The target was the Secretion system C-terminal sorting domain-containing protein from Candidatus Sulfopaludibacter sp. SbA4.

Target sequence: MALRSQLIYISLFLLATTVSTRGQLRPITAPTGQPVVFPSEVVIVSRHGVYPPRINRPQGPFVLHIENRFANHEEVFTLVRDGSTTALLQLTTSRSKARDYAAMDLQPGLYHLQFRNNPKFSVDIAITN

Starting nanobody (VHH), numbered sequentially along the chain: QVQLVESGGGSVQAGGSLRLSCVASGDTSNILLVGWFRQAPGKEREGVAALFVGSGDTYYADSVKGRFTVSLDNAKNTVYLQMNSLKPEDTALYYCAALRMGSGPSLSLEDADYWGQGTQVTVSA

In silico complex, binder last:
């Protein structure tokens, strides 16, 4: 049983080497304490850019996972609605924390994840009805 | 900051109904999740019902499914808990709680940023 499960993970891992890890399901605690499977979106950042540069998904709760692969791992990511400068939330990465996560449930529209230390990079997040 | 104020608690006979209200004031623009906890004497606090503010998705503890309904009135910044078919084991202090967006990967209302003072519900046999 355990070997079959690992083979499935290995196959999915190999398929994901050149493709986004988007859509991986992660078990998390439900708001009332029961286990629930919850969608996540993964963004990988390196000196060569961001992947994916755009996320399209329907409205609904999800977790944004950012992995920063810069050598120093220093970055602040700010989520704003298109046309706004108001920060809805921030994520941070540092030398001691190369990953960060944020739970969100956004209204339909276009959003931008802005980078403070690398302002030429961004991630567009489009939320549909 | 957000302030949460509960109301609507009271005493009721088994089989009866109550509707709890939780009025939110302050800047609620970043609230991800709102809902209700309860704590009976000598017991651990437990999650009862929760609602995602954006999508309206709801979650319930197994012990209250089909009897309790959580809802949101955005115009009044008020979260409701409609409690039907009440049982003596529903007797508890009921708390409203709210969790902000960006609170890491946790979506548990146990990690809520804001809590109300509680309102007592007592169900007689």
């Amino acid at each position: 049983m355990a070997l079959r499960s690992q083979l499935i993970y290995i196959s999915l891992f190999l398929l994901a080497t050149t493709v986004s890890t988007r859509g991986q399901l992660r078990p998390i605690t439900a708001p009332t304490g029961q286990p629930v499977v919850f969608p996540s979106e993964v963004v990988i950042v390196s000196r060569h850019g961001v992947y994916p540069p755009r996320i399209n998904r329907p409205q609904g709760p999800f977790v944004l996972h950012i992995e920063n692969r810069f050598a120093n791992h220093e970055e602040v990511f700010t989520l704003v609605r298109d046309g706004s400068t108001t920060a809805l939330l921030q994520l941070t990465t540092s030398r001691s924390k190369a990953r960060d996560y944020a739970a969100m449930d956004l209204q339909p529209g276009l959003y931008h994840l802005q980078f403070r230390n690398n302002p030429k990079f961004s991630v567009d997040i489009a939320i549909t009805n | 900051q957000v302030q949460l104020v509960e109301s609507g608690g009271g005493s009721v006979q088994a089989g009866g109904s109550l509707r709890l209200s939780c009025v939110a004031s302050g800047d609620t623009s970043n609230i991800l999740l709102v809902g209700w906890f309860r704590q009976a004497p000598g017991k651990e606090r437990e999650g009862v019902a929760a609602l995602f503010v954006g999508s309206g998705d709801t979650y319930y503890a197994d012990s209250v499914k089909g009897r309790f309904t959580v809802s949101l009135d955005n115009a009044k910044n008020t979260v409701y808990l409609q409690m039907n078919s009440l049982k003596p084991e529903d007797t508890a202090l009921y708390y409203c709680a709210a969790l902000r967006m960006g609170s890491g990967p946790s979506l548990s209302l146990e990690d809520a940023d804001y809590w109300g003072q509680g309102t007592q519900v007592t169900v007689s046999a």

All structures and binding effects here were computed, and experiments would be needed to confirm them.

The first candidate carried F52K, and the predicted effect on binding, judged against the starting design as the reference, was a large reduction. Phe52, in the binder's CDR2, had packed against target Pro31, Phe38, Pro61 and Asp105. With lysine there, the binder could not be placed reliably. A flexible, charged chain was probably a poor substitute for an aromatic ring among these mostly nonpolar neighbours.

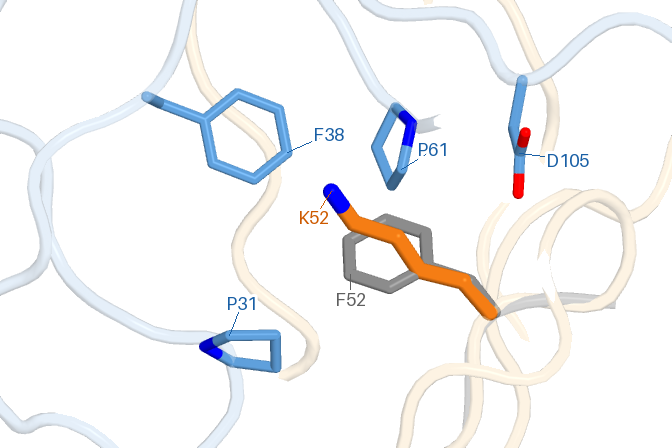
F52K laid onto the earlier pose, with the old side chain gray, the new one orange, and target Pro31, Phe38, Pro61 and Asp105 blue. Dashes in these pictures mark polar contacts in a single prediction; the text follows the consensus of the predictions, so the two can differ.

Predicted affinity after V53L and S55D stood far below that of the reference. Binder Val53 had only grazed the target, whereas Ser55 had hydrogen-bonded to target Asp105 through both backbone and side chain. No dependable pose emerged. Repulsion between the new aspartate and Asp105 was a plausible cause, although the swaps were not tested separately.

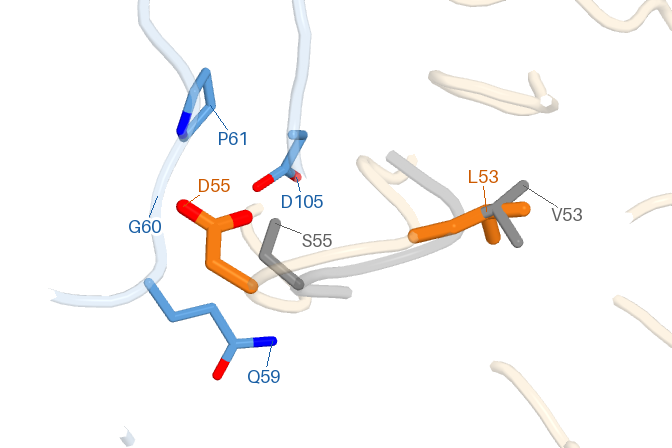
V53L and S55D beside target Gln59, Gly60, Pro61 and Asp105.

The binder was next changed by L33I, Y59R and P105M, and severe impairment of modelled binding followed. Binder Leu33 and Tyr59 had both rested against target Pro31, with Tyr59 also reaching Ala30, while binder Pro105 had brushed target Tyr101. The candidate's placement was uncertain. Disturbed packing around Pro31 may have been responsible, but no single swap could be blamed.

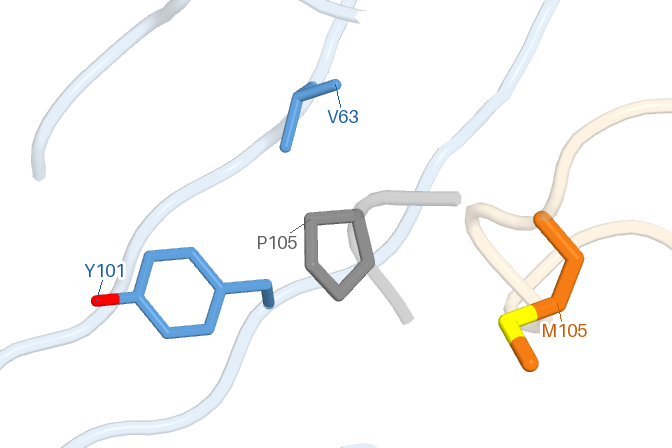
P105M laid onto the earlier pose, with target Val63 and Tyr101.

For the candidate with N30L and G102F, the prediction was sharply reduced binding. Binder Asn30 had made only glancing contact with target Leu88, but Gly102 in CDR3 had formed a backbone-to-backbone hydrogen bond with target Ala103. A rigid ring might have crowded this close approach, though there was no trustworthy complex in which to check.

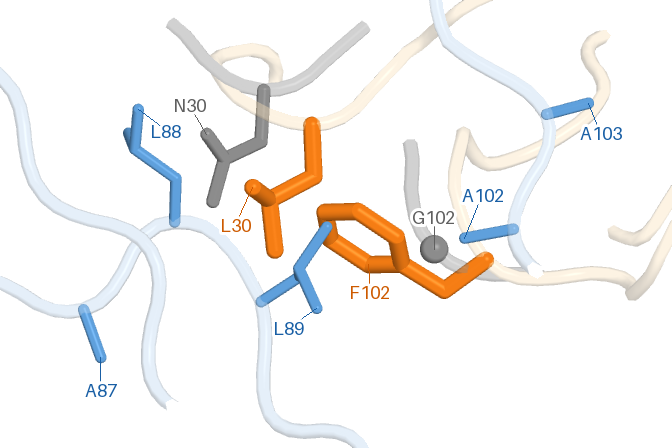
N30L and G102F near target Leu88, Leu89, Ala102 and Ala103.

For this binder, S108N was predicted to be roughly neutral. Position 108 in CDR3 exchanged a faint contact with target Pro31 for an equally faint one with Thr29, and binder Leu109 came to pack against Pro31. A polar residue at the rim seemed to matter little, and the reference stayed as it was.

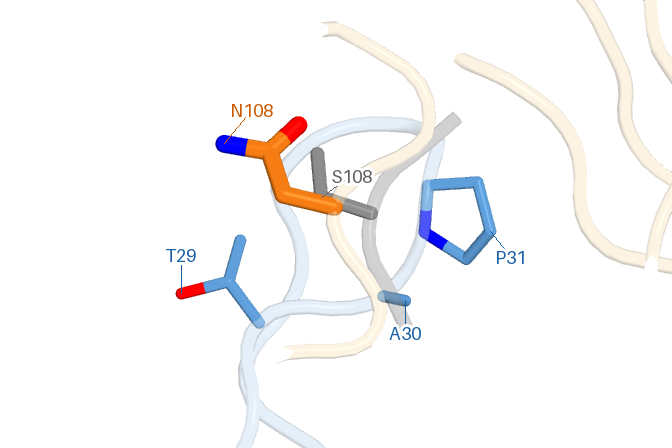
S108N beside target Thr29, Ala30 and Pro31.

With D57N, computed binding to the target held about steady. Aspartate and asparagine at this CDR2 position both just reached target Pro61. Removing the negative charge while keeping the size apparently offered little, and the swap was not kept.

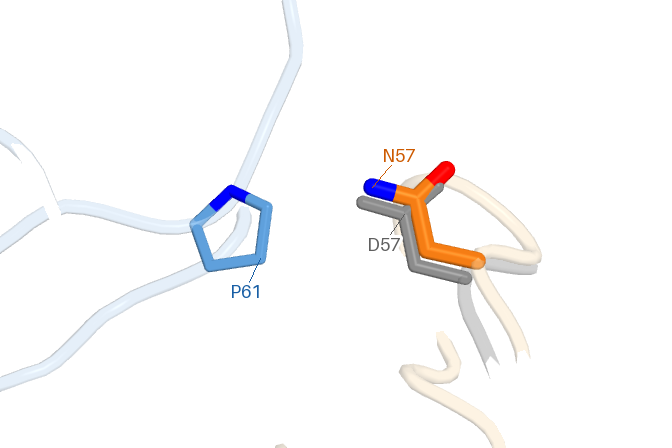
D57N beside target Pro61.

The predicted effect of F52A with P105K, judged against the reference, was a reduction in binding. Alanine removed the binder ring that had lain against target Pro31, Phe38 and Pro61, and lysine replaced a CDR3 proline that had hardly met the target. No convincing pose remained. Lost packing at position 52 was the likelier cause, though a looser CDR3 could have contributed.

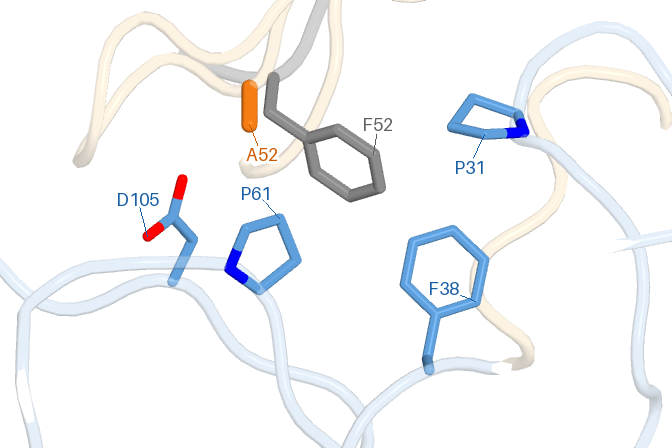
F52A among target Pro31, Phe38, Pro61 and Asp105.

Expected affinity after A50T and F52L stood below that of the reference. Binder Ala50 and Phe52 had shared the surface of target Pro31, and the altered binder found no reliable position. Leucine kept the hydrophobic character, so the result suggested a need for the broad, flat ring itself. Crowding by the branched threonine was another possible explanation.

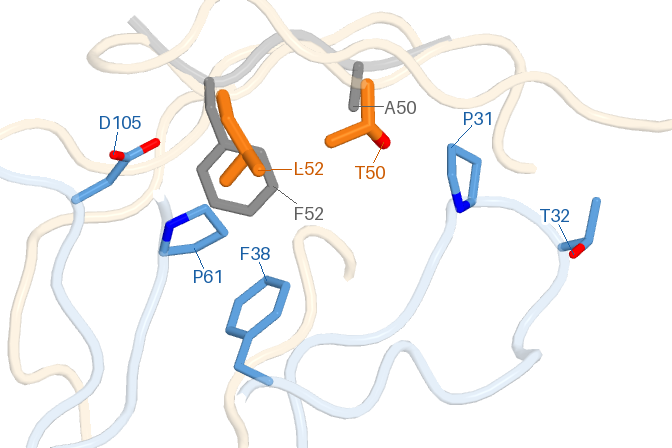
A50T and F52L with target Pro31, Thr32, Phe38, Pro61 and Asp105.

The binder was then changed by L32G and Y59F, and what followed was a large impairment of predicted binding. Leu32 in CDR1 had covered target Ala103, Met104 and Asp105, and glycine left no side chain to do so. Phenylalanine kept the ring of binder Tyr59 but lacked its hydroxyl. The pose became uncertain, and the missing leucine, as the larger chemical change, was the stronger suspect.

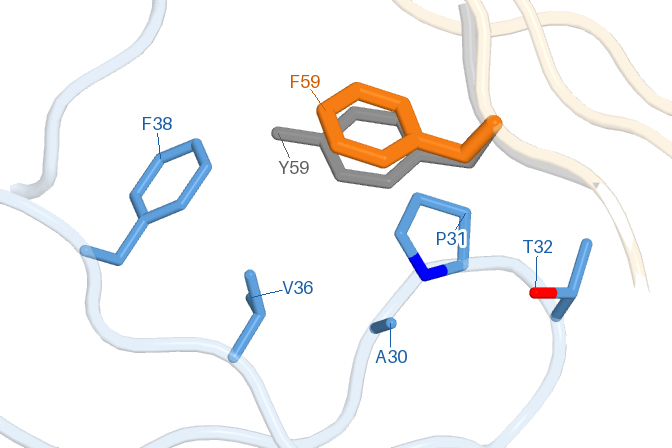
Y59F laid onto the earlier pose, with target Ala30, Pro31, Val36 and Phe38.

When G102R was examined, the prediction was enhanced binding. The backbone hydrogen bond from binder Gly102 to target Ala103 disappeared, and arginine only skimmed target Leu89, Tyr101, Ala102 and Ala103. Elsewhere, binder Ser103 gained a hydrogen bond to target Asp100 and binder Leu109 settled against target Pro31, while binder Gly54 lost its bond to target Gln107. The benefit thus seemed to come from an adjustment of CDR3 more than from the arginine's own contacts. This candidate became the reference.

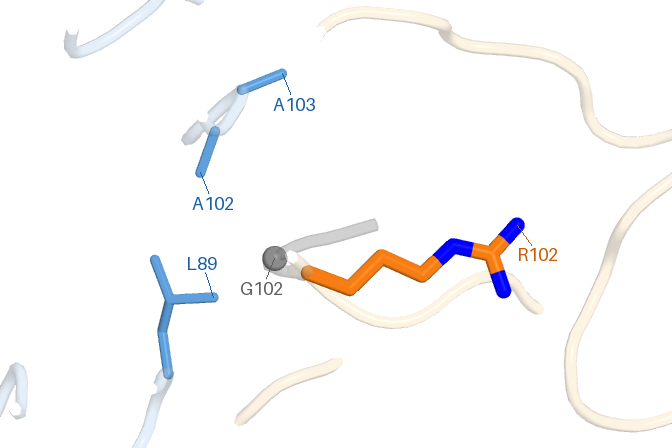
G102R near target Leu89, Ala102 and Ala103.

For this binder, L32V, S55N and Y59W together greatly hindered modelled binding. Valine shortened the side chain that had covered target Ala103, Met104 and Asp105. Asparagine replaced the serine bonded to Asp105, and tryptophan enlarged a ring that had lain against target Ala30 and Val36. No secure pose was found, which suggested that at least one of these sites required a particular shape as well as the same class of chemistry.

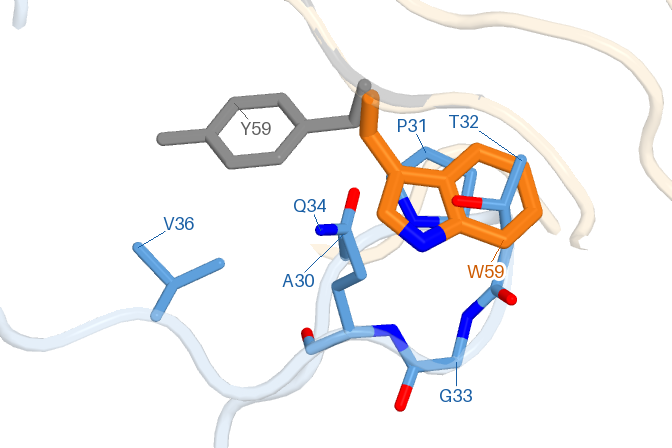
Y59W laid onto the earlier pose, with target Ala30, Pro31, Gln34 and Val36.

With G54N and D57K, predicted binding to the target was higher. Binder Asn54 kept the glycine's backbone hydrogen bonds to target Gln59 and Asp105, and its side chain packed against Asp105 and Gln107 and hydrogen-bonded to each. Binder Lys57 lay against target Pro61, presumably using a hydrocarbon stem that aspartate and asparagine had been too short to supply.

Nearby, binder Ser55 gained packing with target Gln59. Binder Met101 also reached target Leu89 and framework Asp62 bonded to target Gln34, while binder Asn30 and Tyr59 lost their packing with target Leu88 and Ala30, respectively. The credit could not be divided, and both swaps entered the reference.

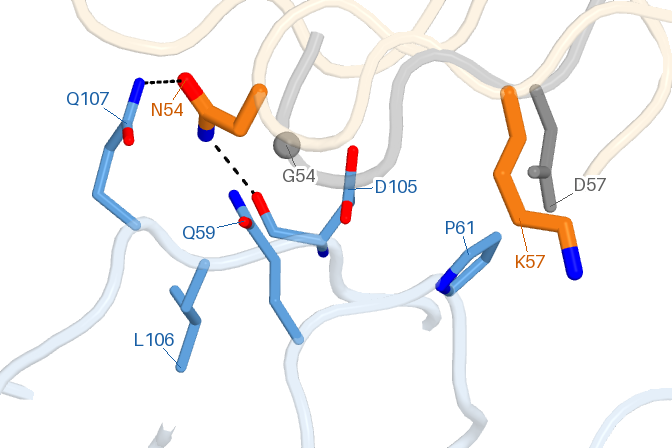
G54N and D57K with target Gln59, Pro61, Asp105 and Gln107.

The computed effect of Y59K with G104W, judged against the new reference, was a large reduction in binding. Binder Tyr59 had packed against target Pro31, Val36 and Phe38, whereas lysine merely brushed Thr32. Binder Trp104 kept the glycine's backbone bond to target Tyr101, packed against Leu25, Lys97, Asp100 and Tyr101, and hydrogen-bonded to Asp100. However, the pose shifted and binder Met101 came away from target Leu88 and Leu89. The new contacts apparently did not repay the loss of established hydrophobic packing.

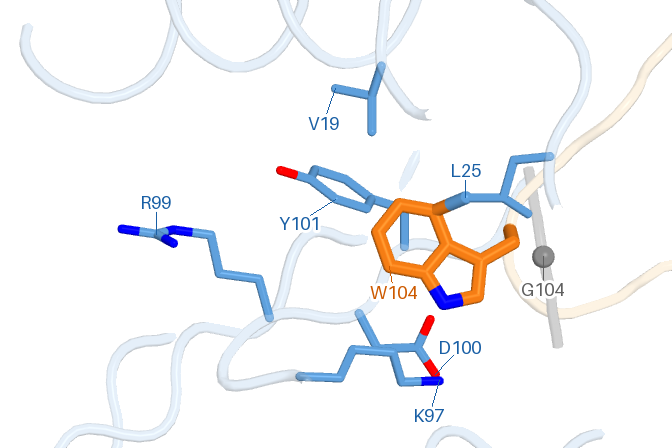
G104W with target Leu25, Lys97, Asp100 and Tyr101.

Predicted affinity after L32A and G104R stood far below that of the reference. Alanine cut back the binder leucine lying across target Ala103, Met104 and Asp105, and arginine added bulk where binder Gly104 had paired with the backbone of target Tyr101. The complex could not be modelled with confidence. Either swap could have done the harm, since each resembled a change in an earlier weakened candidate.

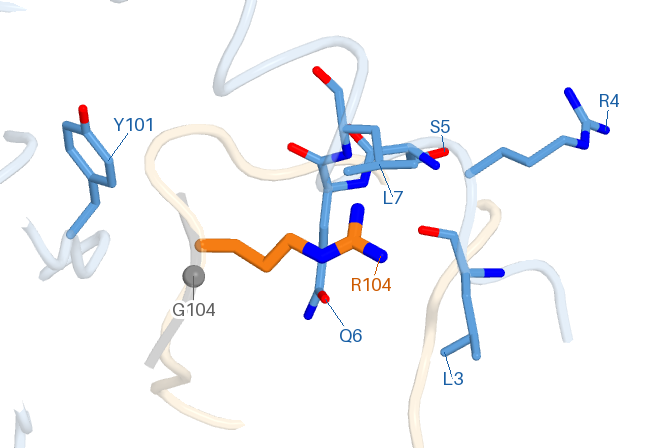
G104R laid onto the earlier pose, with target Leu3 through Leu7 and Tyr101.

The binder was changed by N54A and L99V, and an enhancement of predicted binding followed. Binder Ala54 gave up the asparagine's side-chain hydrogen bonds but kept the backbone bonds to target Gln59 and Asp105. In a shifted pose, it packed against target Leu106 as well as Asp105 and Gln107. Neither residue at binder position 99 made steady contact with the target. A nonpolar group may have suited position 54 better, although Val99 could have acted indirectly through CDR3. Both swaps were carried forward.

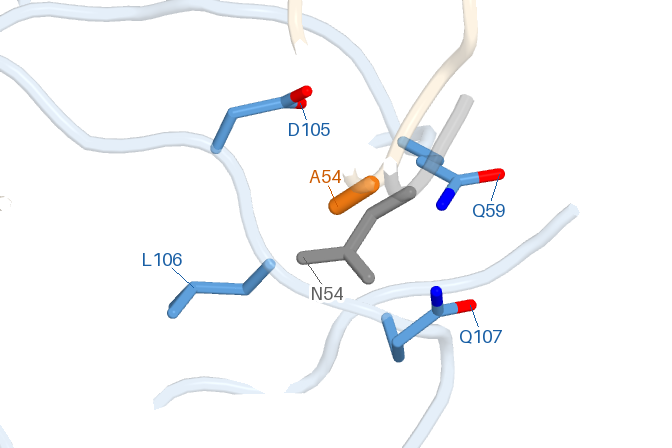
N54A beside target Gln59, Asp105, Leu106 and Gln107.

For the CDR3 swaps P105F, L107G and S108N, the prediction was stronger binding. Binder Phe105 packed against target Ala103, whereas proline had only grazed Tyr101. Binder Leu107 had lain against target Phe38 and Ala103, and the glycine replacing it lightly touched Thr29, Ala30 and Pro31. Binder Asn108 just reached Thr29, and binder Ala54 gained a backbone bond to target Gln107. The ring may have taken over part of the leucine's role while glycine let the loop adjust. S108N had been neutral alone in an earlier background, but all three swaps joined the reference as a set.

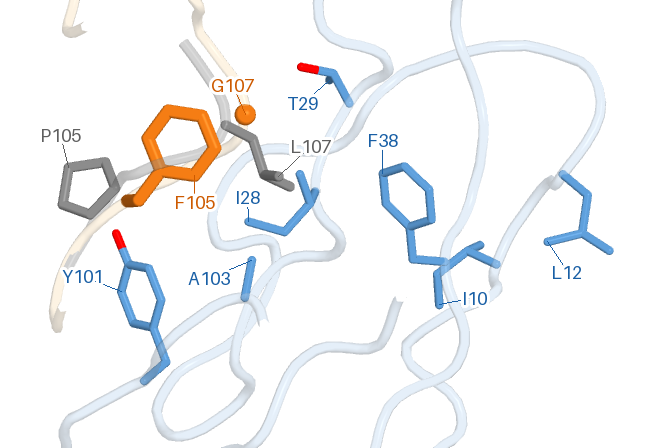
P105F and L107G with target Ile28, Thr29, Phe38, Tyr101 and Ala103.

For this binder, A54N with F105L hindered predicted binding. Binder Asn54 recovered its side-chain hydrogen bonds but lost the packing with target Leu106 and the backbone bond to Gln107. Binder Leu105 made a backbone hydrogen bond with target Ala103 in place of the ring's packing. Both sites had traded nonpolar contact for polar contact, which seemed a poor exchange overall, and neither swap was kept.

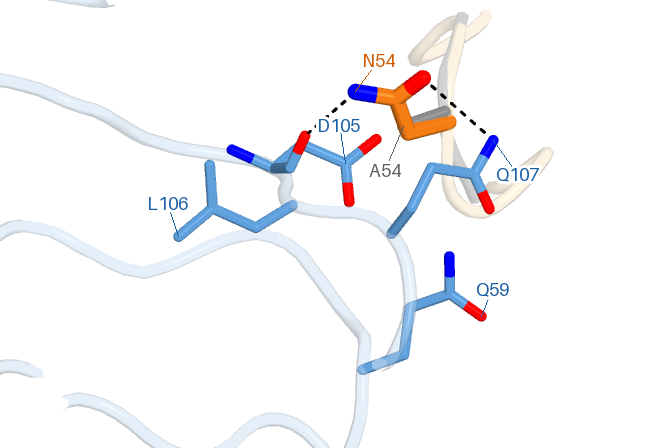
A54N beside target Gln59, Asp105, Leu106 and Gln107.

With A54I and L109I, modelled binding to the target was about steady. The pose shifted, and binder Ile54 still packed against target Asp105, Leu106 and Gln107 but lacked the alanine's backbone hydrogen bonds. Binder Ile109 lost the leucine's contact with target Pro31. The contacts did not explain why these losses cost so little, and the reference was retained.

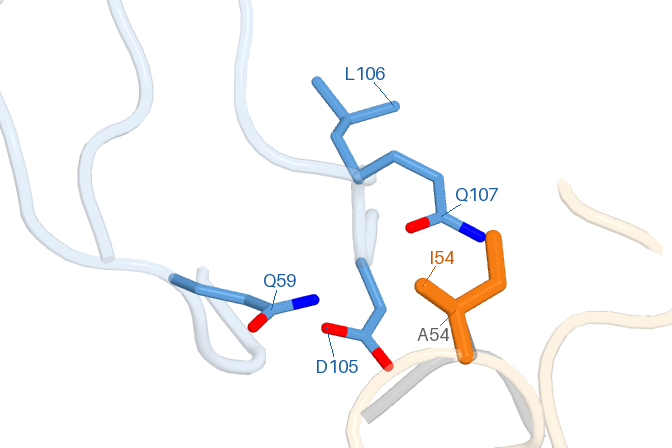
A54I, with the old binder laid onto the new pose, beside target Gln59, Asp105, Leu106 and Gln107.

The best design overall therefore differed from the start by G54A, D57K, L99V, G102R, P105F, L107G and S108N. It was predicted to bind far better than the starting nanobody, and its interface was modelled with confidence.

Final sequence: QVQLVESGGGSVQAGGSLRLSCVASGDTSNILLVGWFRQAPGKEREGVAALFVASGKTYYADSVKGRFTVSLDNAKNTVYLQMNSLKPEDTALYYCAAVRMRSGFSGNLEDADYWGQGTQVTVSA

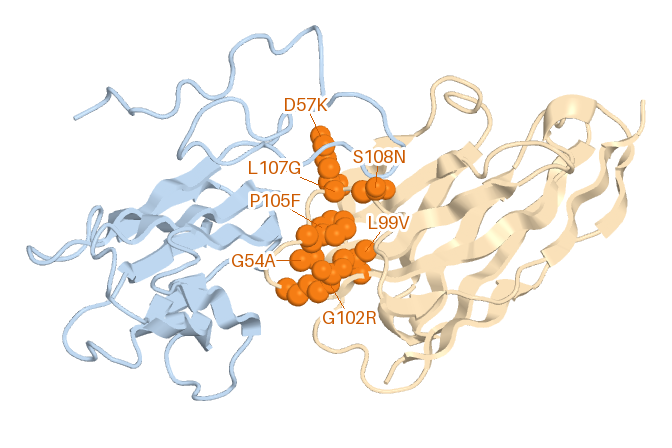
The whole final complex, with the target pale blue, the binder pale orange and the side chains that differ from the start as orange spheres.

The predictions favored a binder that covered the target's nonpolar patch of Pro31, Val36, Phe38 and Pro61. Aromatic rings at binder Phe52 and Tyr59 did much of this, helped by Leu33, Ala50 and Leu109 around Pro31 and by the long Lys57 against Pro61. Along the target stretch from Tyr101 to Gln107, they favored sizeable hydrophobic side chains at binder Leu32, Met101 and Phe105, together with small residues where the backbone made hydrogen bonds: binder Ala54, Gly104 and Ser55, whose hydroxyl also engaged target Asp105. Arginine was preferred to glycine at binder position 102, probably for its effect on the loop.

The clearest thing to avoid was replacing the binder's Phe52 ring with lysine, and no other replacement tried there matched the reference either. On the less direct evidence of combined swaps, the predictions also disfavored shortening binder Leu32, replacing Tyr59 or Ser55, and adding bulk at Gly104. They were most receptive to change at binder positions 54 and 57 and in parts of CDR3, where candidates added packing while leaving the central hydrophobic residues in place.